A nanobody against a bacterial CoA-binding protein

The binder covers a patch of helices and loops on a bacterial CoA-binding protein, where leucines lie beside arginines and acidic residues. All binding outcomes here are predictions drawn from computer models of the complex, and neither structures nor affinities are measured.

The target sequence is: MFANPNEDEIRHLLRTVKTVAVVGFSPQPDRPSHRVALALRLAGYRVIPVRPGLDEGLGEKAYASVRDLPEVPDVVDVFRAPDAVDAIVDECIARGVTRLWLQDGVINEAAAERARAAGLTVVMDRCMLRDQGLLA

The starting nanobody is: QVQLQESGGGLVQAGGSLRLSCVASGRISSLNVMVWFRQAPGKERKFVAAILRSSTYYAESVKGRFTISRDNAKNTVHLQMNSLKPEDTAVYYCHSYDLGLKPQYWGKGTQVTVSS

Predicted starting complex, target first:
Amino acid sequence: MFANPNEDEIRHLLRTVKTVAVVGFSPQPDRPSHRVALALRLAGYRVIPVRPGLDEGLGEKAYASVRDLPEVPDVVDVFRAPDAVDAIVDECIARGVTRLWLQDGVINEAAAERARAAGLTVVMDRCMLRDQGLLA
Amino acid sequence: QVQLQESGGGLVQAGGSLRLSCVASGRISSLNVMVWFRQAPGKERKFVAAILRSSTYYAESVKGRFTISRDNAKNTVHLQMNSLKPEDTAVYYCHSYDLGLKPQYWGKGTQVTVSS
């Protein structure tokens, strides 16, 4: 049965990671994946937009998938439908990603358990921006 | 309820400068992200610059030429635009949201036209 890391572990993650790949990034400014990505950038993270068919986001180069990233990100932050999560877990394992964050409403317990069994730290059904804001 | 009103747009020659202002009509916390977007004719709306507290971030195409700043006492965000180019021609929009992502607000835009 999947359970999130405790609050101290989540705080440690947020203080430790520097590079965030936002999977499901939207070029539409009013979407949560755009607003969270921008705010994380302002909070000091390097944010890499990930979305098929997008050339750039937030004034930076965007990439089609986790596999295509130029470097292994410290965390993959997911704004996709729950049924997309299994494929993203496959990509993270293949790319060597060690931290997976599934945003609010992105709930797939089986995929989260599989990622954790493969050695990833997984946070599910939480907002990176909201949690980072509470660290202050 | 917050309303955002942009001003300071106009016609300017290439190489010139403009200063845009965005005034909020209600309380905006220092924890709100304040953003400038722009939309050229026939194009989608694109990110220009953002500020959260004292942290700023710029699109690569404007870095070094544009400066975003914030006056919390006047509930105002500014965009100082220097070394303007014809490709900076667009309607500039002010946008705001807090860390809870709701509510979010948009201004009606102000036109900037840069002639060659």

Numbering runs sequentially along each chain, without an antibody scheme. Every replacement is in the binder, and each trial is compared with the incumbent, the best design at that point.

Are A50F and S55E together a good idea or a bad idea for binding? A very bad one, by prediction. In CDR2, Ala50 lies against the target's Leu38 and Leu42, while Ser55 touches Leu42 and hydrogen-bonds to its backbone. The variant cannot be placed reliably, perhaps because of crowding, though either replacement could be responsible.

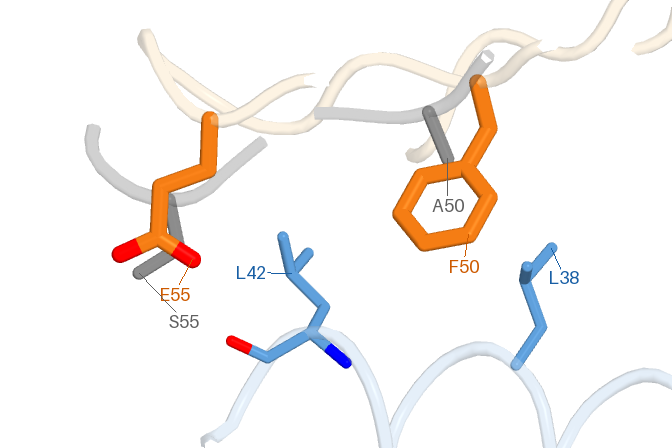
A50F and S55E beside the target's Leu38 and Leu42, with old side chains gray, new ones orange and target residues blue. Only one of the repeated predictions is pictured each time, with dashes for its possible hydrogen bonds; the discussion ignores those that don't recur across predictions.

Which direction does affinity move with Y97F? Nowhere much, in the model. Tyr97 in CDR3 rests against the target's Arg35 and hydrogen-bonds to its backbone. Phenylalanine loses that bond but keeps the packing and reaches the target's Ala39, suggesting that the hydroxyl is dispensable. The incumbent stays.

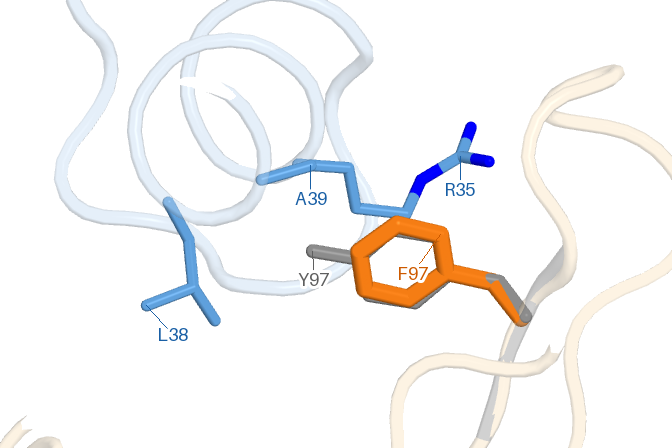
Y97F with the target's Arg35, Leu38 and Ala39.

Say we engineer L99S: gain, loss or no real change? A predicted loss. Leu99 in CDR3 meets the target's Leu129. Serine still touches it, along with Arg130, but a small polar group is probably a poor partner for leucine. The binder's Gln104 also lets go of the target's Asp30.

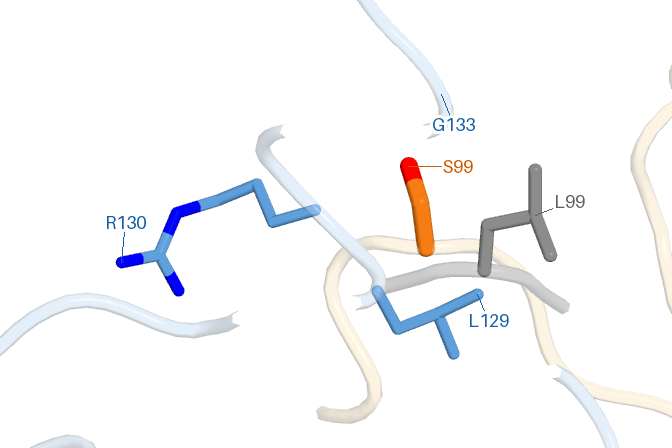
L99S with the target's Leu129, Arg130 and Gly133.

Which binds more strongly, the Y57V variant or the incumbent? Neither; they look equivalent in the model, so the incumbent remains. Tyr57 in CDR2 contacts the target's Arg41, Leu42 and Leu58, bonding to the Leu58 backbone. Valine keeps only Arg41 and Leu42, while the binder's Val33 picks up Leu42. The ring appears optional.

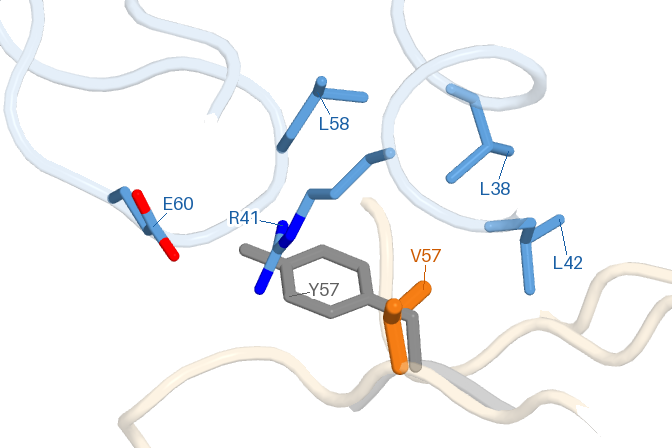
Y57V with the target's Leu38, Arg41, Leu42, Leu58 and Glu60.

Is it a good idea to combine A50L, L52Q and S55Y? No, predicted binding drops sharply. All three original CDR2 residues touch the target's Leu42, and the variant finds no dependable binding position. Added bulk at 50 and 55, or polarity at 52, may disturb this hydrophobic patch.

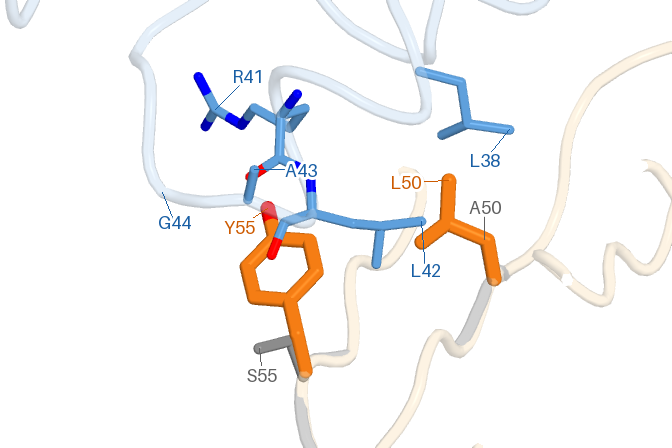
S55Y and A50L laid onto the earlier pose, near the target's Leu38, Arg41 and Leu42.

Which way does Q104S move affinity? Downward, the model says. Gln104 in CDR3 lies against the target's Asp30 and Arg35 and bonds to the Asp30 backbone. Serine hydrogen-bonds to Asp30, as the binder's Trp106 now does, but no longer reaches Arg35. The new bonds apparently do not repay the lost packing.

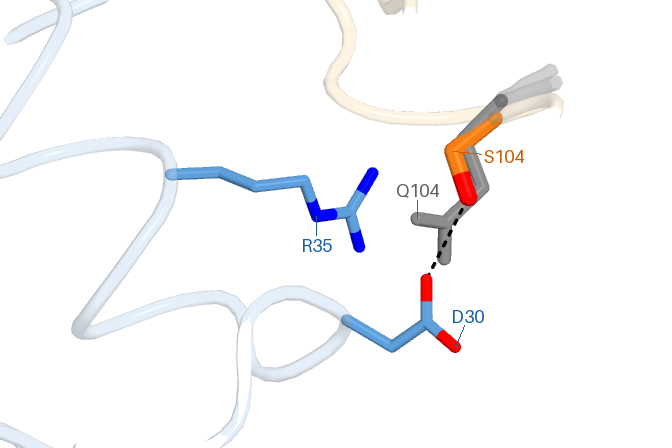
Q104S with the target's Asp30 and Arg35.

Suppose we introduce P103K: gain, loss or no change? A predicted gain, and the variant becomes the incumbent. Neither residue at this CDR3 position holds a steady contact, so the effect seems indirect, perhaps through freeing the loop from proline's constraint. The binder's Leu31, Val33 and Tyr57 gain contacts with the target's Leu135, Leu42 and Glu60, respectively, while some others fade, including the bond from Tyr97 to the target's Arg35 backbone.

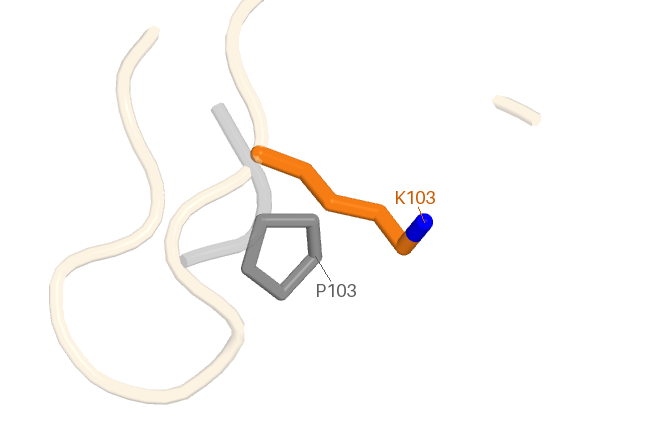
P103K, with no target residue close enough to draw.

Set A50Y with L52W against the incumbent: which is stronger? The incumbent, by a wide predicted margin. Ala50 touches the target's Leu38, and Leu52 bridges its Leu42 and Leu134. With large aromatic rings at both positions, no trustworthy complex emerges, plausibly for lack of room.

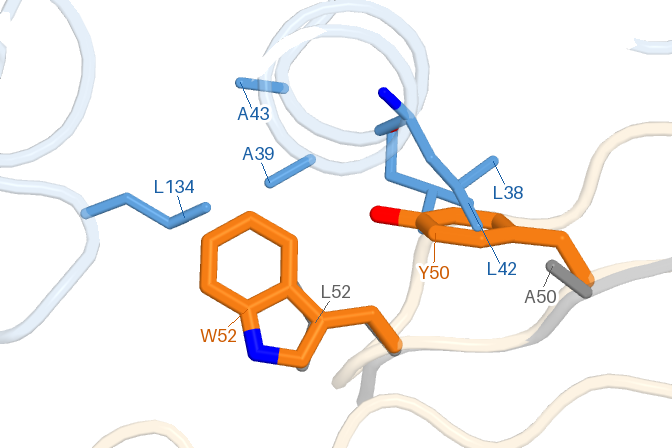
L52W and A50Y laid onto the earlier pose, near the target's Leu38, Leu42 and Leu134.

How about G100D, good idea or bad? Bad here; computed binding drops. Gly100 in CDR3 only grazes the target's Leu135, and aspartate makes no lasting contact. So small a change in contacts does not explain the result.

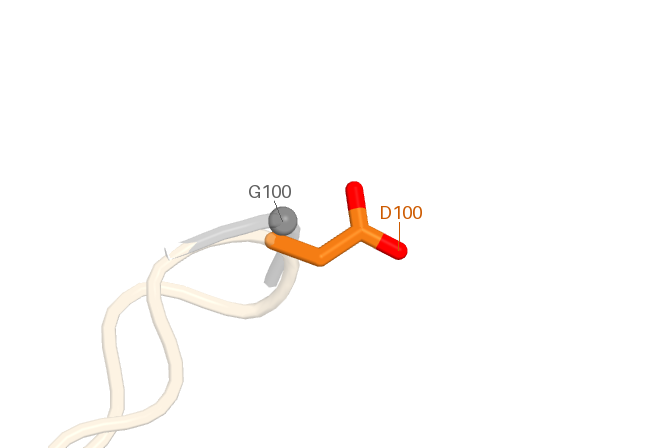
G100D, with no target residue near enough to show.

Where does affinity go with S30R, K102P and Q104D together? Upward, by prediction, and all three carry forward. Ser30 in CDR1 and Lys102 in CDR3 have no stable partners, whereas Arg30 hydrogen-bonds to the target's Ala136 backbone and the Pro102 backbone bonds to the target's Arg35. Asp104 gives up glutamine's packing against the target's Asp30 and only brushes Asp30 and Arg35.

Elsewhere, the binder's Leu101 backbone also bonds to Arg35, Tyr97 loses a bond to it, and Leu99 gains the target's Leu134. Arginine is a good donor to backbone carbonyls, so a loop arranged around it may help, but no single replacement can take the credit.

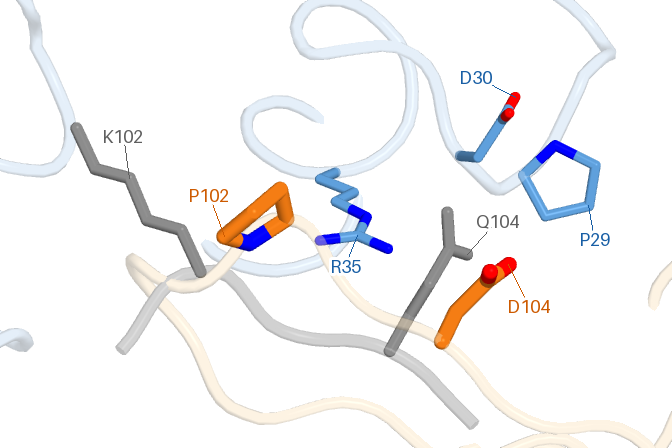
Q104D and K102P with the target's Pro29, Asp30 and Arg35.

Say we build in Y57H and G100D: gain, loss or neither? A gain in the model, giving a new incumbent. Tyr57 hydrogen-bonds to the target's Arg41 and Glu60. Histidine keeps the Arg41 bond, rests against both residues and bonds to the target's Leu58 backbone. Asp100, like glycine, just skims the target's Leu135, and the binder's Asp98 gains a backbone bond to the target's Arg35.

Since G100D alone fared worse, histidine is the tempting explanation. The surrounding loop has changed since then, however, so the question stays open.

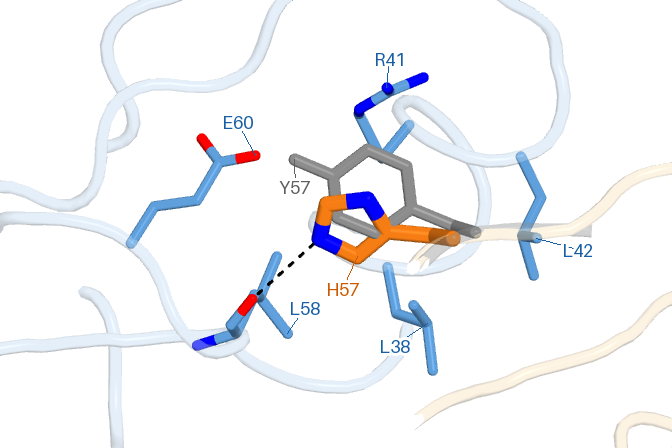
Y57H with the target's Leu38, Arg41, Leu42, Leu58 and Glu60.

Which ranks higher, the incumbent or a variant with V33A and D100E? The incumbent is predicted to bind more strongly. Val33 in CDR1 lightly touches the target's Leu38 and Leu42, Asp100 its Leu135, and neither successor keeps a steady contact. Despite new contacts elsewhere, the binder's Arg30, Leu99 and Pro102 lose their holds on Ala136, Leu134 and Arg35, suggesting that the loops shift.

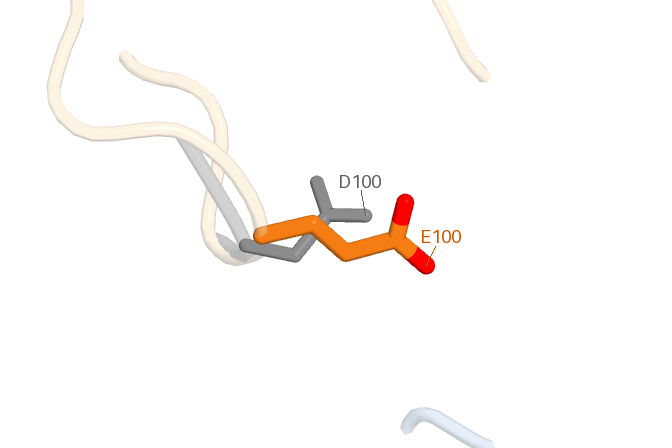
D100E, with no target residue within drawing distance.

Is R53M a good idea? No, expected binding falls. Arg53 in CDR2 makes only glancing contact with the target's Leu134, and methionine makes none that lasts. The binder's Leu99 also loses Leu134, so arginine may help support this edge of the interface.

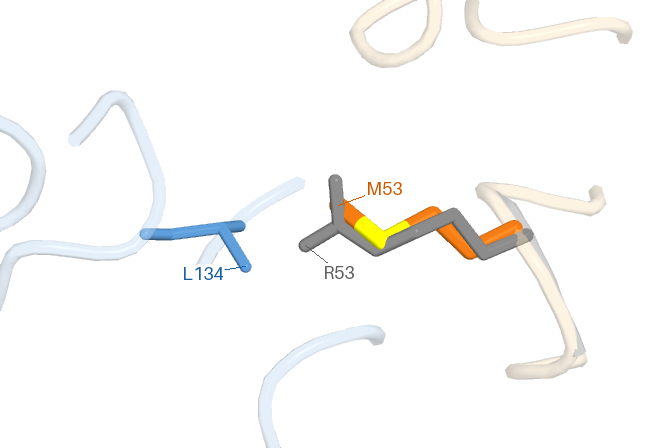
R53M beside the target's Leu134.

In which direction do R30S and L52A take affinity? Downward, as modelled. Serine gives up Arg30's bond to the target's Ala136 backbone. Alanine scarcely reaches the target's Leu42 and misses Leu134, both of which Leu52 covers, and the binder's Leu99 loses Leu134 too. The binder's Ala50 gains Leu42, apparently without compensating. Either shortened side chain could account for the drop.

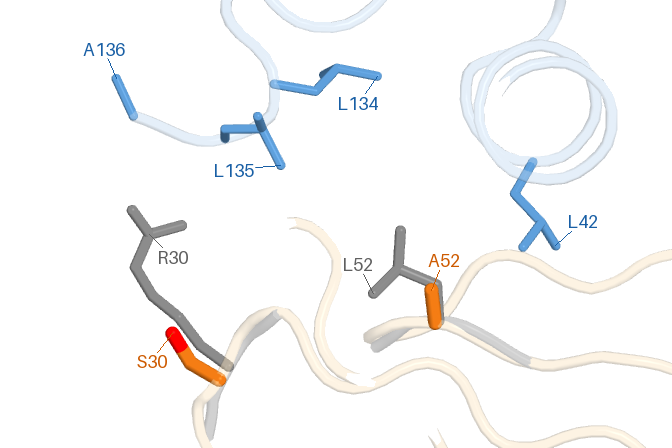
L52A and R30S with the target's Leu42, Leu134, Leu135 and Ala136.

Suppose we make R53Y and A59K: gain, loss or no change? A large predicted loss. In CDR2, Arg53 sits at the fringe of the target's Leu134 and Ala59 lies against its Gly59. The variant has no convincing placement. Lysine may be too long for that close approach, but position 53 has also resisted change on its own.

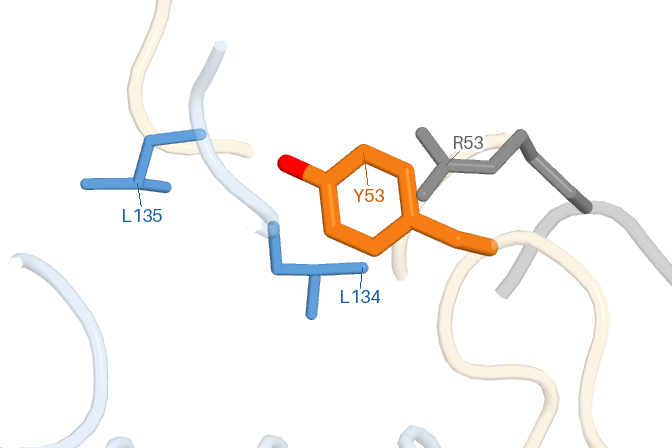
R53Y laid onto the earlier pose, near the target's Leu134 and Leu135.

Rank D98Y against the incumbent: which binds more strongly? Neither, by prediction, so Asp98 stays. Both residues at this CDR3 position bond to the target's Arg35 through their backbone, which probably explains the tolerance. A new bond from the binder's Arg53 to the target's Leu134 backbone brings no clear benefit.

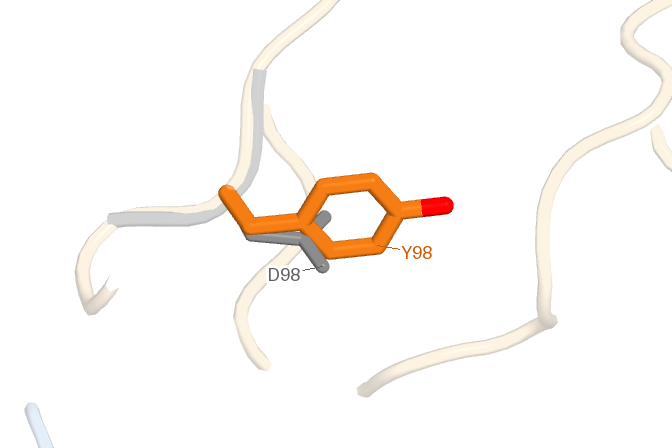
D98Y, with no target residue close enough to appear.

The best design overall carries S30R, Y57H, G100D, K102P, P103K and Q104D. It is predicted to bind far better than the start, with a confidently modelled interface.

Its sequence is: QVQLQESGGGLVQAGGSLRLSCVASGRISRLNVMVWFRQAPGKERKFVAAILRSSTHYAESVKGRFTISRDNAKNTVHLQMNSLKPEDTAVYYCHSYDLDLPKDYWGKGTQVTVSS

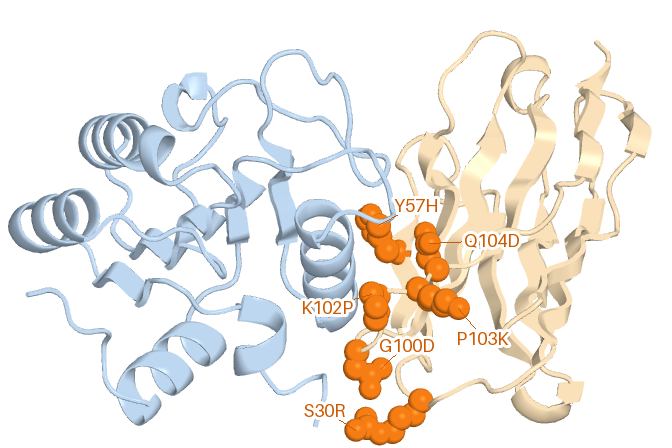
The final complex, with the target pale blue, the binder pale orange and side chains that differ from the start as orange spheres.

What does this target want from a binder? The predictions favor a snug cover over its Leu38 and Leu42: small Ala50, aliphatic Leu52 and a short hydrogen-bonding Ser55, backed by framework Phe47. The binder's Phe37, His95 and Trp106 set rings against the target's Pro29. Around the target's Arg35, they favor a ring at binder position 97 and backbone bonds from 98, 101 and 102, with lysine preferred to proline at 103.

Near the target's chain end, the favored design sets Leu31 and Leu99 against Leu134 and Leu135, reaches Ala136 with Arg30, and retains Arg53. Position 57 is more forgiving, with histidine offering polar contacts to the target's Arg41 and Leu58. The predictions disfavor serine at 99 or 104 and methionine at 53. Above all, they warn against combined replacements that add bulk to CDR2, especially those involving position 50.